Designing a nanobody against THEM4

The target is the acyl-coenzyme A thioesterase THEM4: MTLERDNYCFACGKDNPRGLKLDISFDAEKASCEYTVPDDLQGWPKITHGGVISTMLDEMMVWAAAGLQKHVVTAELTIRFKKPLPVGKKISLEARILEDKKRIMTAQAKIFDSKDVYAEASGKLIPA

The starting nanobody, numbered sequentially like the target, is: EVQLVESGGGLVQAGGSLRLSCVASGITSISSFMAWYRQPPGNERDWVATIGPRSTEYADSVKGRFTVSRDNAKNTLYLQMNSLEPEDTATYYCWDGFREIWGQGTLVTVSS

Structure prediction before any mutation:
């Protein structure tokens, strides 16, 4: 199966009216994004929904693989939620590929600001 | 082993300038999110500036006087400090946001 990107991705697609619209920078070393979670993406009152956090971490790892010219899908995603992330707070997202073994890549991603780490993830990525 | 090493500190007269460097070793690239902090004598460590992939941010006390920049090819973060005041006296620390690591610091002393 060959998967091709469009502009409608829930995480990074600029044309998806319900999407997060992550504006992701990437190179051969890493992917990164600055973001402020909109208020209407809360789970518990004023706290970013864990699914939104998961979506951001997953997308960041896929873009880190794109920096190595690899089209991937996520086969496994492990997330540690370390601190509640308030909606409306400006955050930093970064992901890196840790190992690139032909059929499987491993990746790490984090959501943080200058004071705290809110969430971190590891992932196994396979060819799309 | 990953290390951040600050340099460029020293004694400077009020109104003067210094440029601090933070060189990373043991890694292929620094985080897209790097920051400078400072710890005045006898005080807590305070945030100074952050550089991200698309923006820079500064503490109010240094806006217009300090400029953060980086050279990704050299794994180096810089802090240009102009119009220094005695209140800027502190040990200055470099921070890599993704790795959550600190340098050992470089002392800046601003005399009246």
């Amino acid at each position: 199966m060959t998967l091709e990107r469009d502009n409608y991705c829930f995480a990074c697609g600029k044309d998806n009216p319900r999407g997060l619209k992550l504006d992701i920078s990437f190179d051969a070393e890493k992917a990164s994004c600055e973001y402020t979670v909109p208020d209407d993406l809360q789970g518990w009152p004023k706290i970013t929904h864990g699914g939104v956090i998961s979506t951001m971490l997953d997308e960041m790892m896929v873009w880190a693989a794109a920096g190595l010219q690899k089209h991937v899908v996520t086969a496994e995603l492990t997330i540690r939620f370390k601190k509640p992330l308030p909606v409306g707070k400006k955050i930093s997202l970064e992901a890196r590929i840790l190992e690139d073994k032909k059929r499987i890549m491993t990746a790490q991603a984090k959501i943080f600001d200058s004071k705290d780490v809110y969430a971190e993830a590891s992932g196994k990525l396979i060819p799309a | 082993e990953v290390q951040l090493v600050e340099s460029g500190g020293g004694l400077v007269q009020a109104g003067g300038s210094l440029r601090l460097s933070c060189v990373a070793s043991g890694i292929t690239s620094i985080s897209s999110f790097m920051a400078w902090y400072r710890q005045p004598p006898g005080n807590e460590r305070d945030w100074v500036a952050t550089i991200g992939p698309r923006s820079t941010e500064y503490a109010d006390s240094v806006k217009g006087r300090f400029t953060v920049s980086r050279d990704n090819a050299k794994n180096t973060l810089y802090l240009q400090m102009n119009s220094l005041e005695p209140e800027d006296t502190a040990t200055y620390y470099c921070w890599d946001g993704f790795r959550e690591i600190w340098g050992q610091g470089t002392l800046v002393t601003v005399s009246s």

Every structure and binding outcome here comes from computational prediction, not measurement.

Can I order Ser31 to Ile with Pro53 to Arg without a predicted loss of binding? Ser31 in the nanobody's CDR1 loop hydrogen-bonds to target Glu94, and Pro53 in CDR2 rests against target Glu34. No, binding likely drops sharply, and no reliable pose emerges. Isoleucine cannot make serine's side-chain hydrogen bond, and arginine may crowd the target, but either substitution could be responsible.

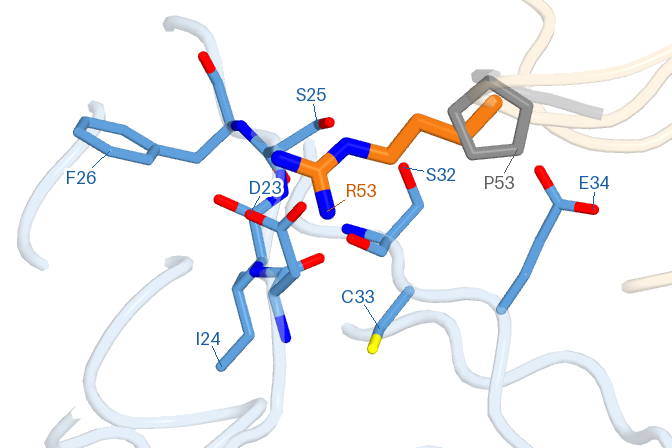
Pro53 to Arg is laid onto the earlier pose near target Asp23, Ser25 and Glu34, with the old side chain gray, the new one orange and target residues blue. These views use one predicted model apiece and draw its polar contacts as dashes; the description keeps to bonds found in a majority of the models.

How is the predicted favourability of binding affected by Phe98 to Gly with Arg99 to Tyr? In CDR3, Phe98 lies across target Glu94, Arg96, Gln108, Ala109 and Lys110, while Arg99 sits near the like-charged target Arg96. It goes down steeply, with no dependable pose. Losing the broad contact of the ring probably outweighs any relief from repulsion.

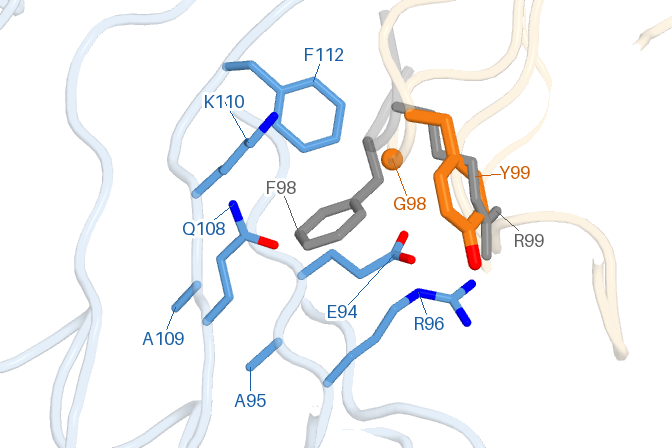
Phe98 to Gly and Arg99 to Tyr are laid onto the earlier pose by target Arg96 and Lys110.

Would you expect Pro53 to Met with Arg54 to His to loosen the nanobody's hold? Pro53 touches target Glu34; Arg54 forms a salt bridge with target Asp23 and hydrogen-bonds to Ser25 and Glu34. Yes, the modelled hold loosens. Met53 spreads over target Ser32, Cys33 and Glu34, but His54 keeps only a backbone bond to Glu34. The added packing seemingly cannot replace a long, positive side chain reaching Asp23.

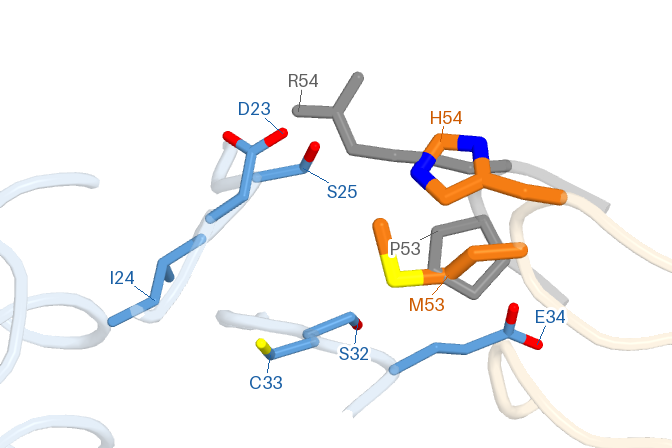
Pro53 to Met and Arg54 to His appear beside target Asp23, Ser25 and Glu34.

Could you assess whether Glu57 to Asp with Gly97 to His makes a better or worse binder? Glu57 in CDR2 pairs with target Lys90, and Gly97 in CDR3 only grazes target Phe112. A better binder is predicted, and both substitutions enter the running best. The shorter Asp57 has no stable contact, while His97 settles against target Phe112 and Ser114. Filling that space may explain the gain, although the trial cannot separate the two.

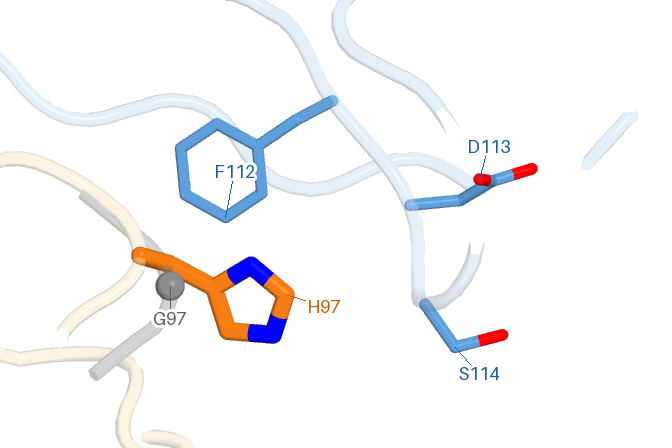
Gly97 to His is shown by target Phe112, Asp113 and Ser114.

Can I order Ser31 to Ala with Phe33 to Leu and expect to keep binding? Ser31 now just brushes target Lys30, Glu94 and Arg96, while Phe33 in CDR1 packs against target Glu34, Ser92 and Phe112. No, predicted binding falls far below the running best, and the nanobody cannot be placed with confidence. Losing either the hydroxyl or the aromatic ring could be the cause.

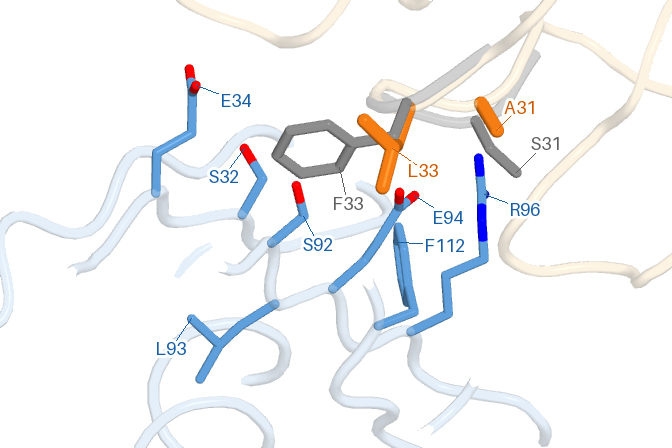
Phe33 to Leu and Ser31 to Ala are laid onto the earlier pose near target Glu94 and Phe112.

What happens to the computed favourability of binding with Arg54 to Lys and His97 to Ser? Arg54 reaches target Asp23 and Ser25, and His97 leans on target Phe112 and Ser114. It goes up, and this variant, still carrying Asp57, becomes the running best. Lys54 keeps the Asp23 salt bridge and makes a backbone bond to target Glu34, while Ser97 still touches Phe112. Binder Ser31 also regains its bond to target Glu94. Position 54 appears to need the charge more than arginine itself, though neither substitution earns the credit alone.

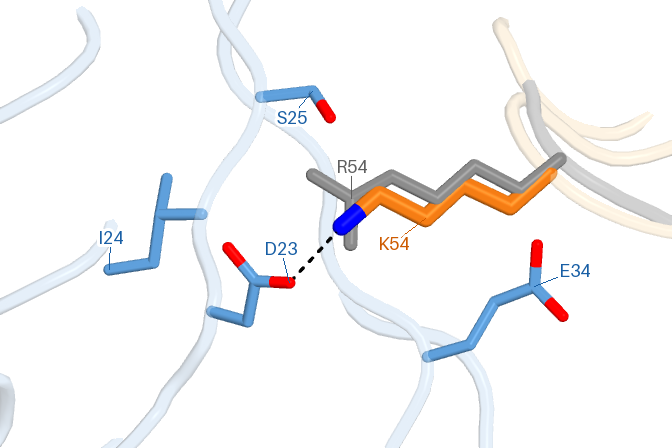
Arg54 to Lys sits beside target Asp23, Ser25 and Glu34.

Would Phe33 to Leu with Phe98 to Leu be expected to loosen the hold? Phe33 covers target Ser32, Glu34, Ser92 and Phe112, and Phe98 spans the strands bearing target Arg96 and Lys110. Yes, the predicted hold loosens greatly. Leu33 shifts toward target Asp113 and Ser114. Leu98 touches only target Lys110 and Phe112, suggesting that leucine is too small to bridge the two strands.

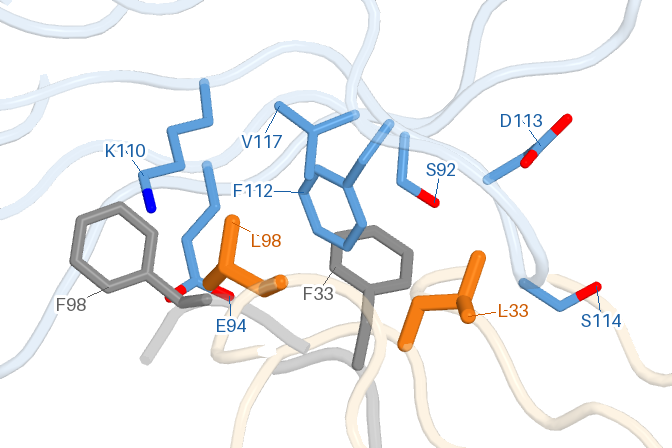
Phe98 to Leu and Phe33 to Leu are drawn with target Glu94, Lys110 and Phe112.

Does Pro53 to Gln with Phe98 to Gly give a better or worse binder? Pro53 meets target Glu34, and Phe98 covers the patch around target Arg96 and Lys110. The prediction is a much worse binder, without a trustworthy pose. Glycine at 98 has now accompanied a large loss with different partners, which points toward the missing ring without clearing Gln53.

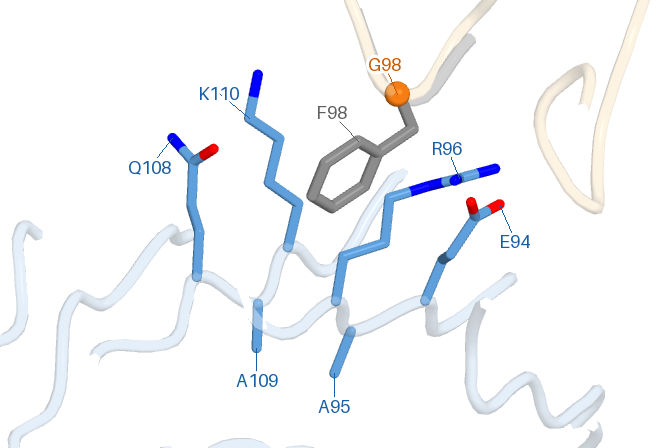
Phe98 to Gly is laid onto the earlier pose over target Glu94, Arg96 and Lys110.

Can I order Thr28 to Asn with Phe33 to Leu without expecting weaker binding? Thr28 in CDR1 hydrogen-bonds to target Glu29, and Phe33 lies between target Glu34 and Phe112. Yes, predicted binding holds steady, and the running best stays. Asn28 keeps the bond and adds packing, while Leu33 again slides toward target Ser114. Unless Asn28 is compensating, leucine is tolerable here, which casts suspicion on Ala31 and Leu98 in the earlier pairings.

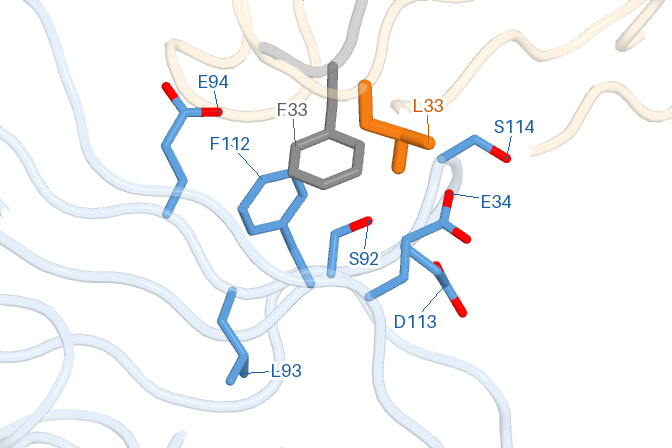
Phe33 to Leu is shown among target Ser92, Phe112 and Ser114.

How does the modelled favourability of binding respond to Ser29 to His with Ser55 to Val? Ser29 in CDR1 touches target Glu29 and hydrogen-bonds to Arg96, while Ser55 in CDR2 bonds to target Glu34 and Lys90. It goes down a long way, leaving no convincing pose. Both serines probably suit close polar contacts, where histidine adds bulk and valine offers no hydroxyl.

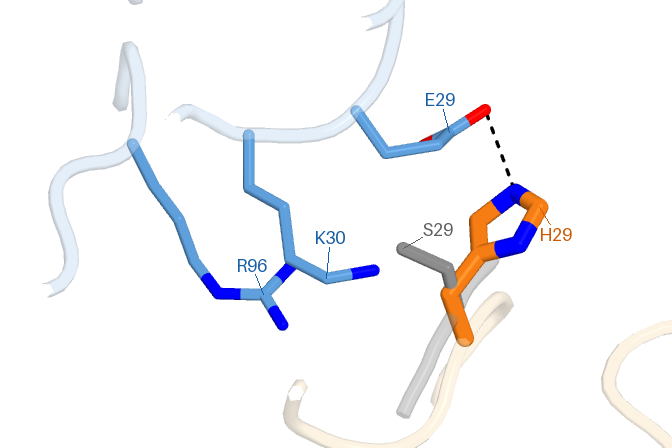
Ser29 to His appears near target Glu29, Lys30 and Arg96.

Would you expect Phe33 to Pro with Lys54 to Thr to loosen the hold? Phe33 packs on the target's strands around Ser92, and Lys54 pairs with target Asp23. Yes, it loosens severely in the prediction, and the pose is uncertain. Proline may distort the binder's backbone, and threonine has neither the charge nor the reach for that salt bridge.

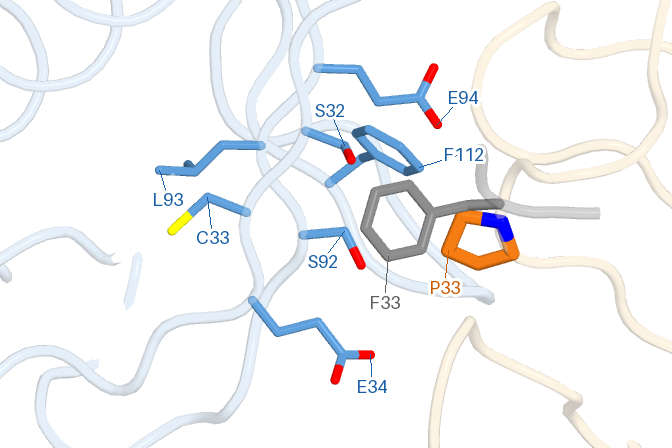
Phe33 to Pro is drawn against target Glu34, Ser92 and Phe112.

Could you judge whether Thr28 to His with Ser97 to Leu makes a better or worse binder? Thr28 bonds to target Glu29, and Ser97 touches target Phe112. Neither; predicted binding stays comparable, so the running best stands. His28 hardly reaches Glu29, Leu97 keeps the Phe112 contact, and binder Asp57 picks up a salt bridge with target Lys90. Both substituted positions seem permissive, though small effects could be cancelling.

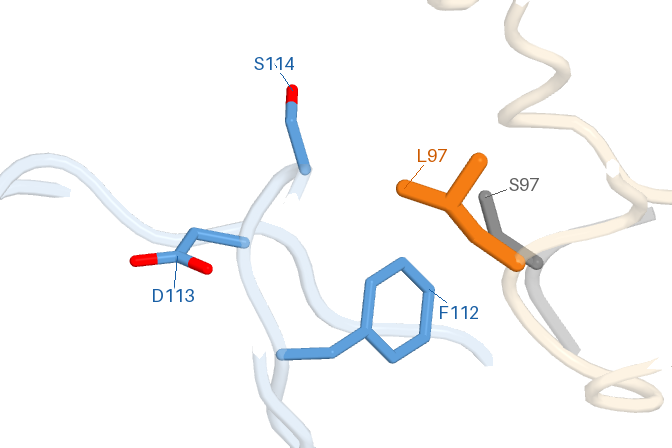
Ser97 to Leu lies beside target Phe112, Asp113 and Ser114.

Can I order Ser31 to Asp with Phe98 to Tyr and expect binding to survive? Ser31 hydrogen-bonds to target Glu94, which the Phe98 ring also touches. No, binding is predicted to drop heavily, and no credible pose is found. Aspartate would put a negative charge beside Glu94, a plausible source of repulsion, though the tyrosine hydroxyl may also interfere.

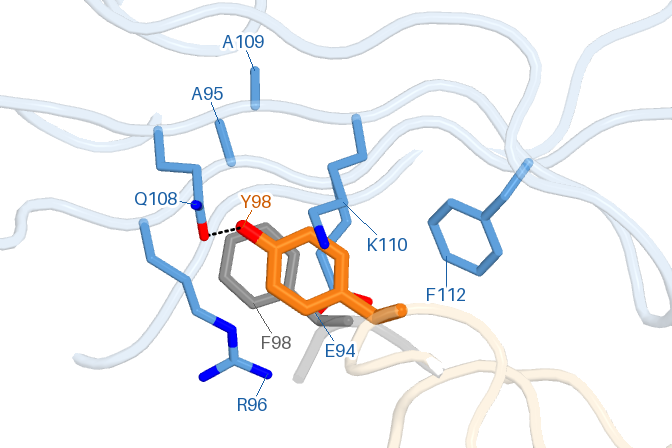
Phe98 to Tyr is shown with target Glu94, Arg96 and Gln108.

How is the predicted favourability of binding affected by Thr50 to Asn with Phe98 to Tyr? Thr50 in CDR2 skims target Ser114, and Phe98 occupies its patch by target Gln108. It goes down. Asn50 packs against Ser114 and Tyr98 hydrogen-bonds to Gln108, but Tyr98 loses target Ala109 and binder Phe33 leaves target Ser32 and Glu34. The new bond may come at the cost of fit. This milder loss suggests that Asp31 added to the previous one.

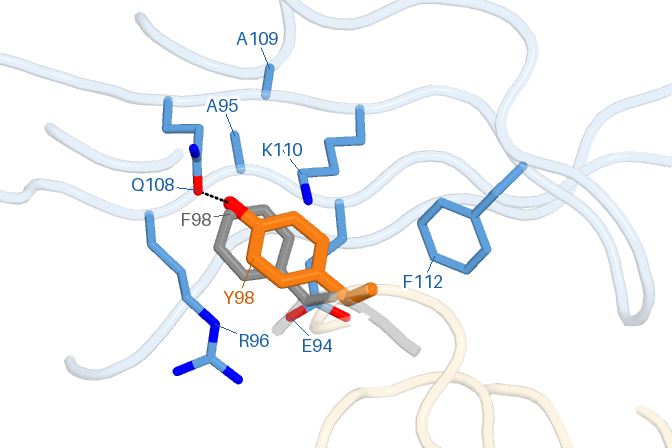
Phe98 to Tyr appears among target Gln108, Ala109 and Lys110.

Would Ser32 to Asp with Ser97 to Tyr be expected to loosen the hold? Binder Ser32 in CDR1 touches target Lys30 and bonds to the target's own Ser32 and Glu94; Ser97 meets target Phe112. Yes, the computed hold is far looser. Asp32 gains a salt bridge with Lys30 but sits close to the negative Glu94, while Tyr97 packs on target Phe112 and Ser114. Since position 97 has accepted histidine and leucine, repulsion is the likelier cause, though the contacts do not fully explain so large a drop.

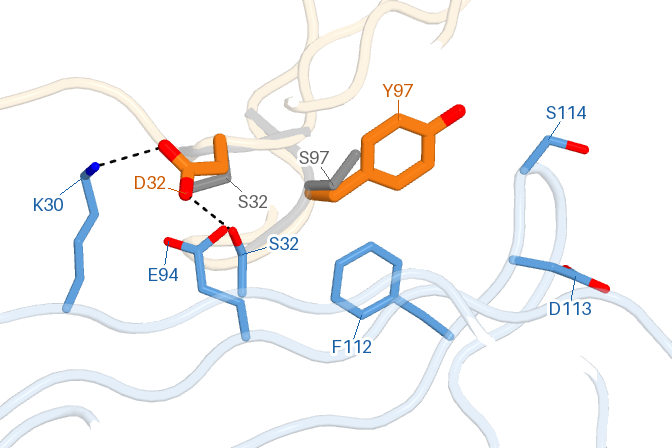
Ser32 to Asp and Ser97 to Tyr are drawn with target Lys30, Glu94 and Phe112.

Is the nanobody a better or worse binder with Pro53 to Lys and Ser55 to Trp? Both original residues contact target Glu34, and Ser55 also bonds to target Lys90. It is predicted to be far worse, with no settled pose. Lysine might seem a match for Glu34, but this part of CDR2 probably lies too close to the target strand for such large side chains.

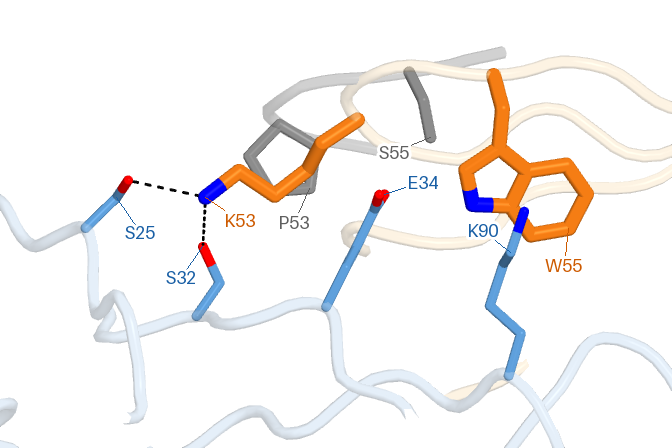
Ser55 to Trp and Pro53 to Lys are laid onto the earlier pose near target Glu34 and Lys90.

Can I order Arg99 to Trp with Glu100 to Gln without a predicted loss? Arg99 is near target Arg96, while Glu100 in CDR3 pairs with target Lys110, touches Val117 and lies near the like-charged Glu120. No, binding likely drops. Trp99 packs against Arg96, but Gln100 makes only glancing contact with Lys110 and Val117. The salt bridge seems worth more than relieving both repulsions.

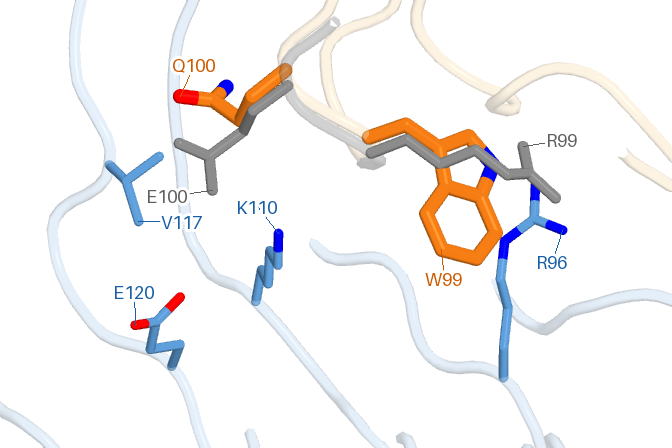
Glu100 to Gln and Arg99 to Trp sit by target Arg96, Lys110 and Val117.

The best design overall carries Arg54 to Lys, Glu57 to Asp and Gly97 to Ser. It is predicted to bind far better than the start, with moderate confidence in its interface: EVQLVESGGGLVQAGGSLRLSCVASGITSISSFMAWYRQPPGNERDWVATIGPKSTDYADSVKGRFTVSRDNAKNTLYLQMNSLEPEDTATYYCWDSFREIWGQGTLVTVSS

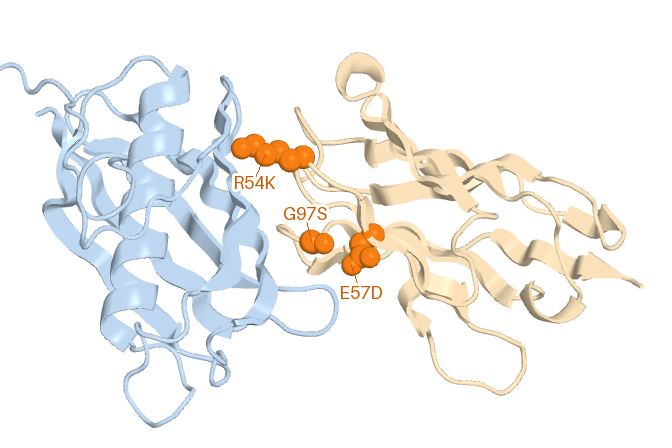
The final complex shows the target in pale blue, the binder in pale orange and the substituted side chains as orange spheres.

What does this target want from a binder? Since substitutions came in pairs, the lessons are inferences. The predictions favor phenylalanine at binder position 98, spanning the strands around target Arg96 and Lys110, with glutamate at 100 pairing with Lys110. They favor a long positive side chain at 54 for target Asp23, compact Pro53 and Ser55 against target Glu34, and small, neutral serines at 29, 31 and 32 along target Arg96 and Glu94. Position 33 suits phenylalanine or perhaps leucine, and 97 a modest side chain touching target Phe112. Position 28 is flexible, and the salt bridge from 57 appears dispensable.

The predictions argue against shrinking Phe98 or adding a hydroxyl to it, placing acidic residues near target Glu94, putting bulk at 53 or 55, introducing proline at 33, and removing the charge at 54 or 100.